# A nanobody interface with a DUF2283 domain-containing protein

## The starting interface

The starting design is a 118-residue nanobody modelled against a DUF2283 domain-containing protein from Methanosarcinales. Its three CDR loops lie against several target strands, and its framework meets a target loop.

Target sequence, possibly one domain of the protein: MRIKVDLESDALYFRISEDPIEESEEISKGLILDYDAKGKVIGIEILDVKGKFKIEDLTGLKLELPTIAKAEA

Starting nanobody sequence: QVQLVESGGGLVQPGGSLRLSCVASGFTFSRTSDNWFRQAPGKEREFVAGVDSVFDTTYYADSVKGRFTVSRDDAKNTVYLQMNSLKPEDTGVYYCKRHIYGRILILWGQGTQVTVSS

A model of the two together, with the target as the first chain:
Amino acid sequence: MRIKVDLESDALYFRISEDPIEESEEISKGLILDYDAKGKVIGIEILDVKGKFKIEDLTGLKLELPTIAKAEA
Amino acid sequence: QVQLVESGGGLVQPGGSLRLSCVASGFTFSRTSDNWFRQAPGKEREFVAGVDSVFDTTYYADSVKGRFTVSRDDAKNTVYLQMNSLKPEDTGVYYCKRHIYGRILILWGQGTQVTVSS
């Protein structure tokens, strides 16, 4: 998964998989879901990031992984 | 009005090469996810290759890896698909598709025919 904070466009992007984006839907104001051809969510776009978050809260990331490390060895 | 226009298709012998272009007219967006798809007669449209300008990544269907290369030229507002070592199974209509980040806007081109035949 890739995550990008783009302060120039005032957006936060998540790319969950690299499958092609087939459709997009704004499910609420400033929240866009991107779907693959099977209807799975593969991207999330959050607009108006400066209005929704304290930017300081976006500079750190703690990824708490479940037991997926067993599958990858 | 915003359009994608594909070009560069044609008839080529097996083992040959073609370079497809997808030109976006009427605007410039720097944050896009651009994809090439193809559809052979009687088959479903399938993903071929993609390039993402936000994450600076490229990705390919397994059937074209090592043979096809996708790229962007932002100065010309164009996405390319370089197709090498073409096979008859690569025959079909090739479409470019553009998702524009931050908008509910997905654009398709009209398609360009690629025929690989001896």

Residues are numbered sequentially along each chain, not by an antibody scheme. CDR1 reaches target Asp6 and Glu8, CDR2 covers the strands carrying Arg2, Lys4, Tyr13 and Arg15, and CDR3 contacts Ile21 through Glu26 as well as Tyr13, Ile32 and Glu45. Framework residues Phe37 and Phe47 rest on target Pro20.

All structures and binding effects here are computed predictions, not laboratory measurements. Each mutant is made from, and compared with, the best design so far, called the template.

## The CDR2 patch and the region around target Pro20

The first mutant combines Phe55 to Ile in CDR2 with Gly102 to Arg in CDR3, and it is predicted to bind more weakly. Phe55 spreads its ring across target Arg2, Ile3, Lys4, Tyr13 and Arg15. The smaller Ile55 reaches only Arg2 and Arg15, although its backbone gains a hydrogen bond to Arg2. Arg102 keeps the backbone hydrogen bond to target Glu45, adds one to the Ser9 backbone and lies against Tyr13 and Leu47. This mutant alone cannot separate the two effects, and neither mutation is kept.

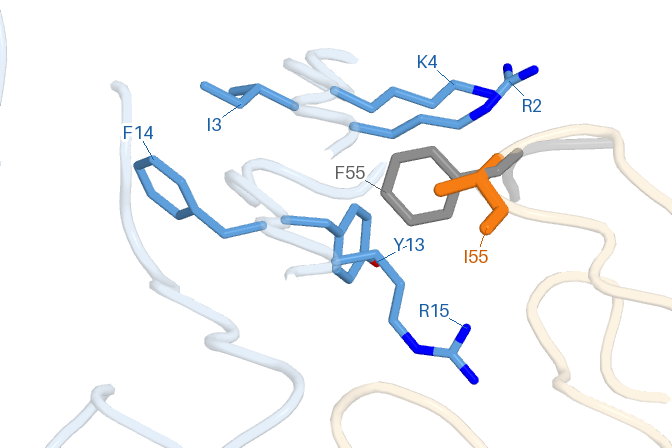
Phe55 to Ile beside target Arg2, Lys4, Tyr13 and Arg15, with the old side chain in gray, the new one in orange and target residues in blue. Each close-up shows one of several predicted models, with close polar atoms joined by dashes; the text goes by what most predictions agree on, which may be fewer bonds.

With Tyr59 to Lys in CDR2 and Lys97 to Tyr in CDR3, predicted binding is essentially unchanged. Position 59 exchanges a hydrogen bond to target Arg15 for a salt bridge to Asp19. Position 97 gives up its salt bridge to target Glu22 but still hydrogen bonds to the backbone of Ile21 and Glu22. The gains and losses may offset each other, and the template stands.

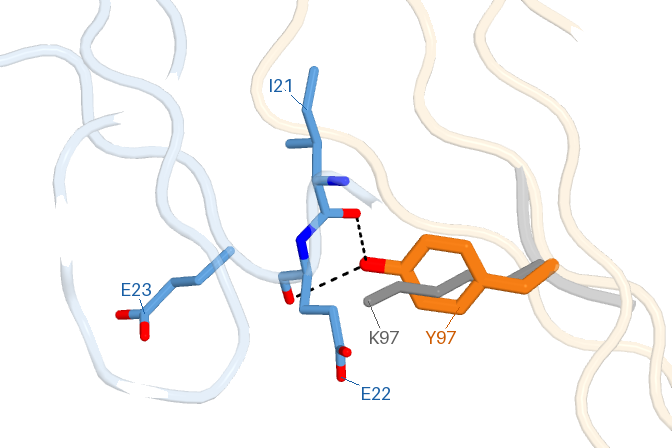
Lys97 to Tyr next to target Ile21, Glu22 and Glu23.

Asn35 to Phe in CDR1 has a roughly neutral predicted effect. The asparagine only grazes target Pro20 and Ile21, whereas the phenylalanine packs against both. An aromatic ring suits these nonpolar residues, but the added contact brings no clear benefit and the mutation is not adopted.

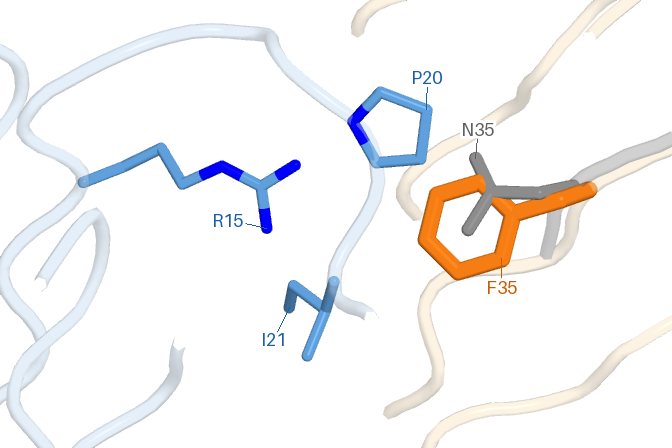
Asn35 to Phe near target Arg15, Pro20 and Ile21.

Phe55 to Ile on its own gives a poorer predicted binder. Packing against target Ile3, Lys4 and Tyr13 again disappears, and binder Thr57 loses touch with target Arg2. This mutation is therefore unfavorable even without Arg102, probably because a branched aliphatic side chain cannot cover the strand surface as a broad, flat ring does. Phe55 stays.

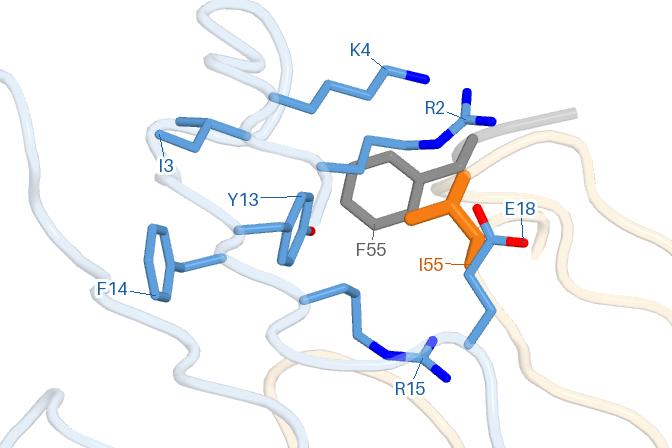
Phe55 to Ile among target Arg2, Ile3, Lys4, Tyr13 and Arg15.

## CDR1 and the tip of CDR3

Arg31 to His in CDR1, together with Tyr101 to Phe in CDR3, greatly reduces predicted binding. In the template, Arg31 forms salt bridges with target Asp6 and Glu8, and Tyr101 rests against target Tyr13 and Glu45. Histidine is shorter than arginine and mostly neutral, while phenylalanine lacks the tyrosine hydroxyl. Either change could matter, but the model cannot place this mutant reliably, so its contacts are unknown. It is set aside.

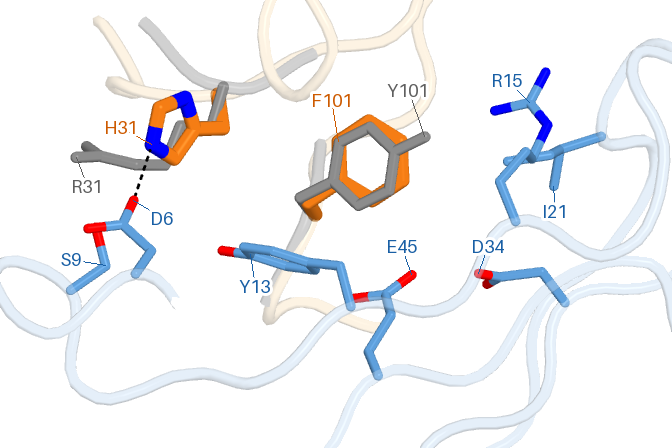
Arg31 to His and Tyr101 to Phe, with target Asp6, Ser9, Tyr13, Arg15 and Glu45.

The CDR3 mutant carrying Tyr101 to Arg and Arg103 to Gly is much less likely to bind, by the model. No dependable binding arrangement emerges. Arg103 only brushes target Ile32 and Glu45 in the template, so losing the aromatic packing at position 101 is one plausible cause, although glycine could also loosen the loop. Neither mutation is retained.

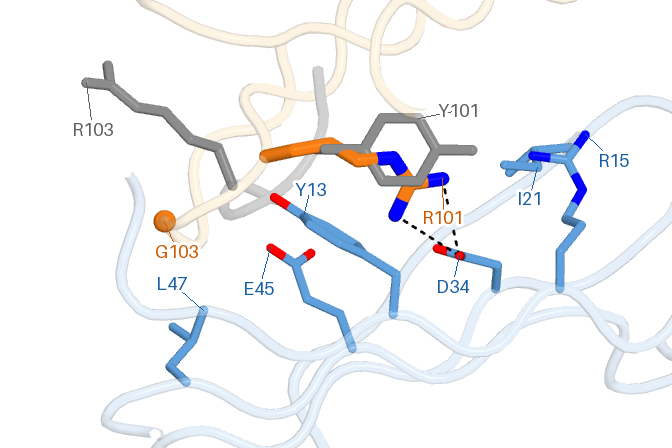
Tyr101 to Arg and Arg103 to Gly near target Tyr13, Arg15, Asp34 and Glu45.

For Gly102 to Tyr with Arg103 to Ile, the predicted effect is strongly negative. The position of the nanobody is again uncertain, and so is the fate of the backbone hydrogen bond from residue 102 to target Glu45. A bulky ring might crowd the loop tip, or the lost positive charge might matter near this acidic residue. The starting design remains the template.

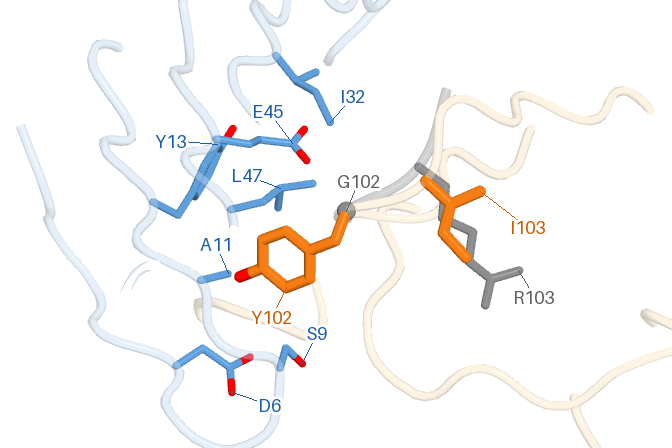
Gly102 to Tyr and Arg103 to Ile, with target Ser9, Tyr13, Ile32, Glu45 and Leu47.

## The surface around target Arg15 and Ile21, and the acidic flanks

A mutant with Ser33 to Glu in CDR1 and His99 to Tyr in CDR3 is predicted to bind more tightly. Ser33 hardly reaches the target, but the longer, negatively charged Glu33 forms a salt bridge with Arg15, packs against Ile21 and hydrogen bonds to its backbone. Tyr99 preserves the histidine's hydrogen bonds to target Ser24 and Glu45, adds one to Asp34 and packs more broadly. Elsewhere, binder Tyr101 gains contact with target Ile21, while binder Tyr59 loses its hydrogen bond to Arg15. Both new side chains appear to complement their surroundings, but neither can be credited alone. Both enter the template.

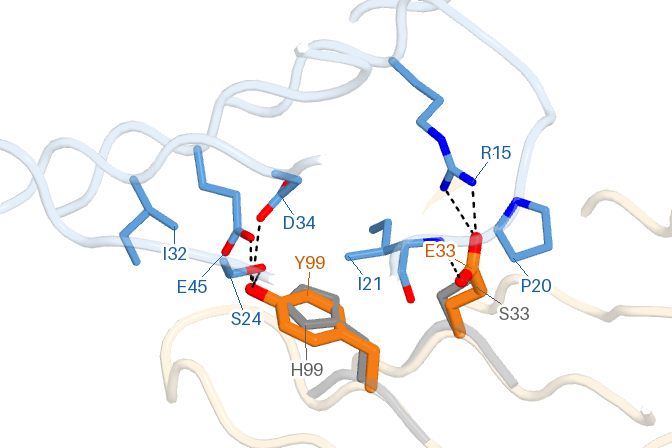
Ser33 to Glu and His99 to Tyr among target Arg15, Ile21, Ser24, Asp34 and Glu45.

On this new template, Glu33 to Arg makes a far poorer predicted binder. The salt bridge to target Arg15 is gone, and Arg33 instead hydrogen bonds to Ser24. The nanobody shifts, with its Asn35 and Phe37 leaving target Pro20 and its Val54 no longer packing against Lys4. Replacing an attraction to Arg15 with a like charge is the likely cause, and Glu33 is retained.

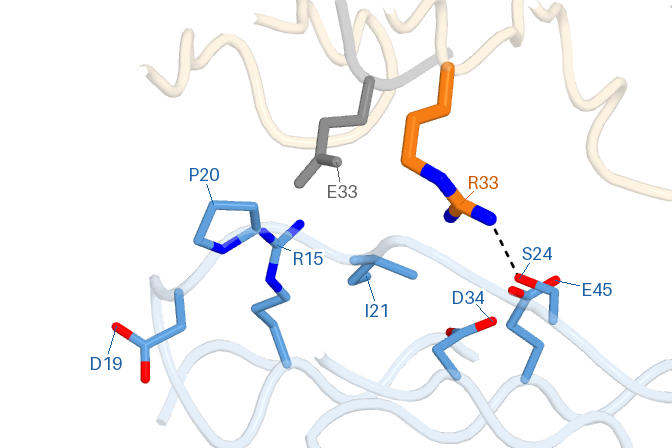
Glu33 to Arg with target Arg15, Pro20, Ile21 and Ser24.

Predicted binding is reduced by the CDR1 pair Arg31 to Asn and Asn35 to Phe. Asn31 hydrogen bonds to target Asp6, Ser9 and Tyr13, but a neutral amide cannot keep the salt bridges to Asp6 and Glu8. Phe35 contacts target Pro20 and Ile21, while binder Phe37 loses Pro20 and Glu33 loses its bond to the Ile21 backbone. Since Phe35 is roughly neutral in the starting design, the lost charge is the likelier cause, though the template now differs. The pair is dropped.

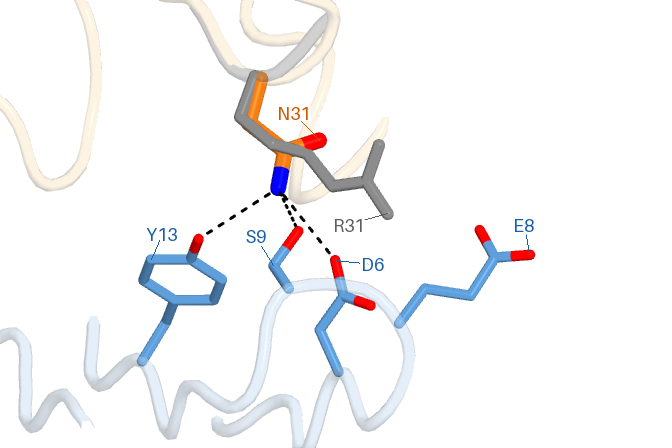
Arg31 to Asn beside target Asp6, Glu8, Ser9 and Tyr13.

Glu33 to Trp in CDR1, combined with Ile104 to Arg in CDR3, has a negative predicted effect. Trp33 lies across target Arg15 and Glu18 through Ile21 but makes neither the salt bridge nor the hydrogen bond of Glu33. Arg104 retains the isoleucine's packing partners and adds a salt bridge to target Glu26. The result suggests that wider coverage does not replace charge pairing at position 33, although Arg104 may contribute to the decline. The template is unchanged.

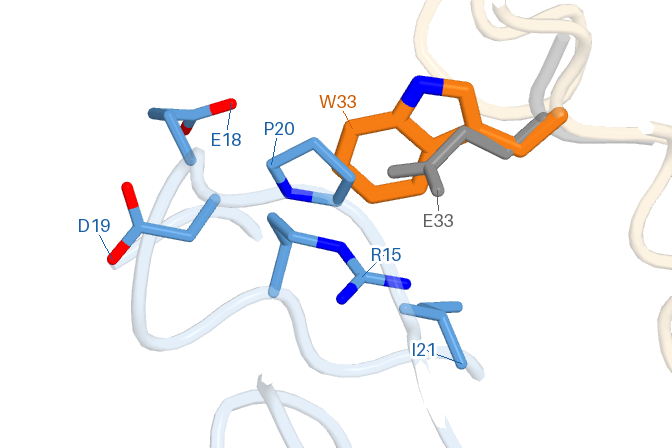
Glu33 to Trp against target Arg15, Glu18, Asp19, Pro20 and Ile21.

## CDR2 and CDR3 along the target strands

Gly102 to Pro, at the CDR3 tip, is predicted to bind much more weakly. Proline touches target Leu47, but the backbone hydrogen bond to Glu45 is lost, as is the salt bridge from binder Lys97 to target Glu22. Proline has no amide hydrogen to donate and restricts backbone geometry, and either property could disrupt the pairing with the strand. It is not carried forward.

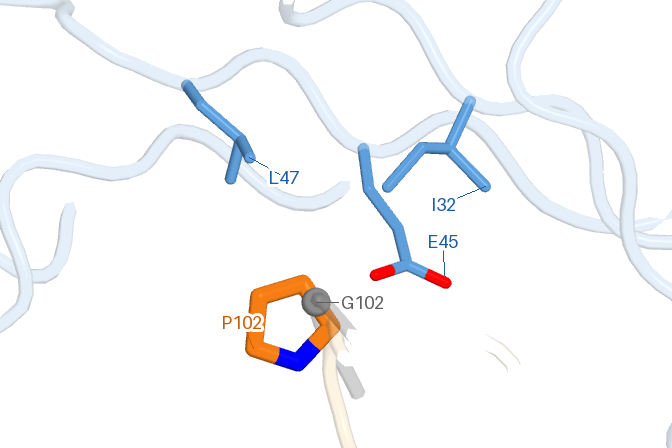
Gly102 to Pro near target Ile32, Glu45 and Leu47.

Thr57 to Glu in CDR2 leaves predicted binding about the same. Glu57 keeps the contact with target Arg2 and adds a salt bridge to it. An ion pair near the end of a chain may be too exposed to water to contribute much. Thr57 remains.

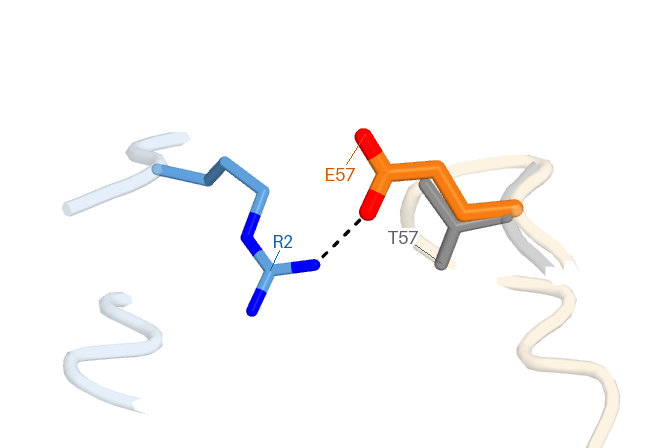
Thr57 to Glu beside target Arg2.

With Gly102 to Gln, predicted binding is improved. Glutamine preserves the backbone hydrogen bond to target Glu45, while its side chain hydrogen bonds to Tyr13 and the Ser9 backbone and rests against Leu47. A flexible polar side chain thus seems able to use the space beside the loop without disturbing the main chain. Arg102 reaches the same partners in the first mutant, where Ile55 obscures its effect. Gln102 joins the template.

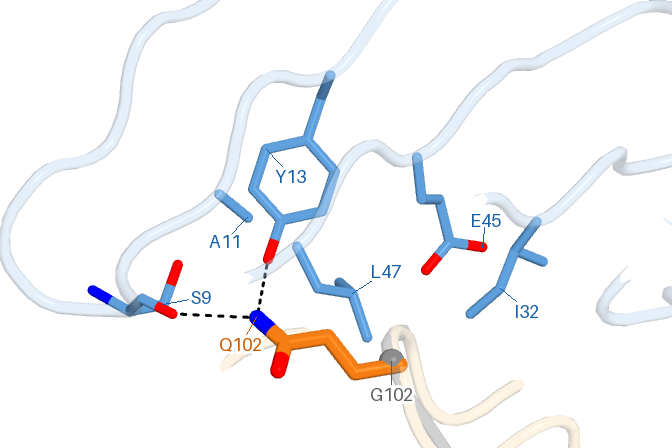
Gly102 to Gln among target Ser9, Tyr13, Glu45 and Leu47.

Asp52 to Thr in CDR2 and Ile104 to Gly in CDR3 together make the nanobody far less likely to bind, by the model. Asp52 forms a salt bridge with target Arg15 in the template, whereas Thr52 makes no consistent contact. Ile104 covers target Ser24, Glu25, Glu26 and Ile32, but glycine only skims Ser24. Lost charge pairing and lost packing could each explain the decline, and both mutations are discarded.

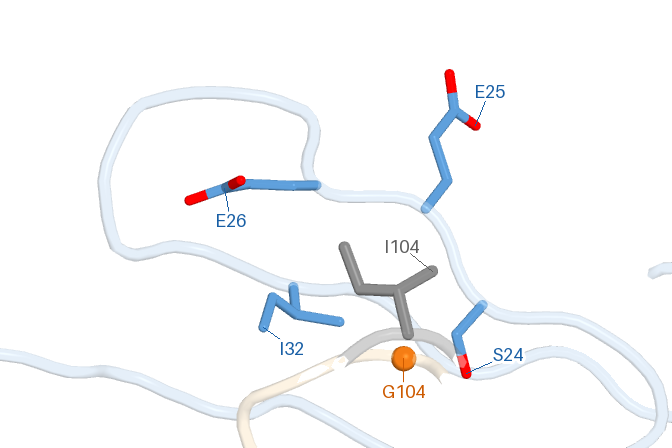
Ile104 to Gly with target Ser24, Glu25, Glu26 and Ile32.

The CDR2 mutant with Phe55 to His and Tyr59 to Asp is a much poorer predicted binder. The model settles on no reliable complex, so any explanation rests on the template. Histidine is smaller and more polar than the ring it replaces, and Asp59 would put a negative charge where tyrosine meets target Glu18. The template keeps both original residues.

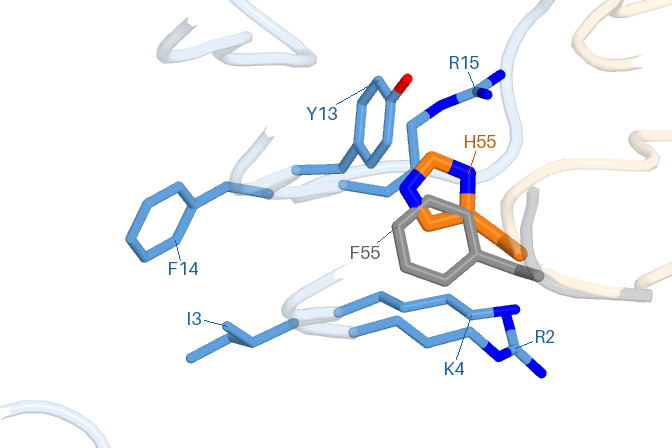
Phe55 to His, with the mutant laid onto the template's pose, near target Arg2, Lys4, Tyr13 and Arg15.

Ile100 to Val in CDR3 produces no appreciable change in predicted binding. Neither side chain makes persistent contact with the target, which is consistent with this small trim having little effect. Ile100 stays.

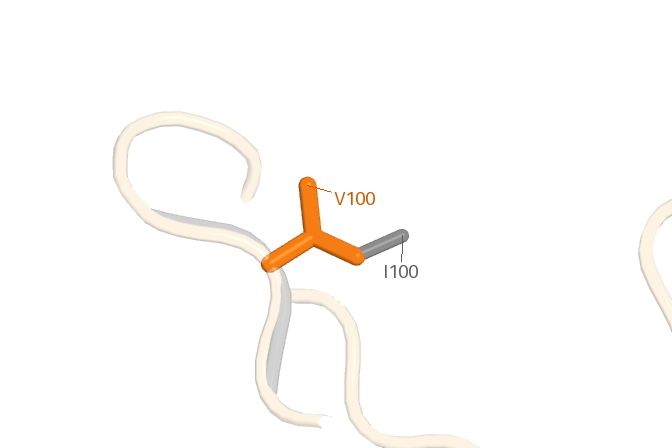
Ile100 to Val, with no target residue close enough to be drawn.

## The complete interface

The best design carries Ser33 to Glu, His99 to Tyr and Gly102 to Gln. It is a far better predicted binder than the starting design, and its interface is modelled with confidence.

Final nanobody sequence: QVQLVESGGGLVQPGGSLRLSCVASGFTFSRTEDNWFRQAPGKEREFVAGVDSVFDTTYYADSVKGRFTVSRDDAKNTVYLQMNSLKPEDTGVYYCKRYIYQRILILWGQGTQVTVSS

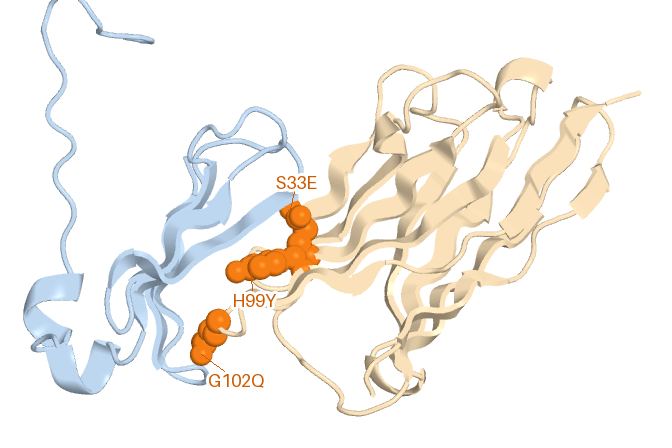
The final complex, with the target in pale blue, the binder in pale orange and the side chains that differ from the start as orange spheres.

The predictions favor a binder that matches this target's charges locally. Acidic Glu33 and Asp52 pair with target Arg15, and basic Arg31 pairs with target Asp6 and Glu8. Packing comes from a broad aromatic ring at binder position 55, from Tyr101 and Ile104 in CDR3, and from the framework phenylalanines on target Pro20. Binder Tyr99 offers both a ring and a hydroxyl to target Ser24, Asp34 and Glu45, while position 102 suits a flexible polar residue that keeps its backbone bond to Glu45. The evidence is most direct at positions 33, 55 and 102, where single mutations change the outcome. The other preferences rest on paired mutations or on contacts alone.

The predictions argue against a positive charge at binder position 33, a smaller aliphatic residue at 55 and proline at 102. Less directly, they discourage removing the charges at 31 and 52 or the side chain at 104. Extra contact is not sufficient in itself, since neither a ring at 35 nor a salt bridge from 57 noticeably improves predicted binding.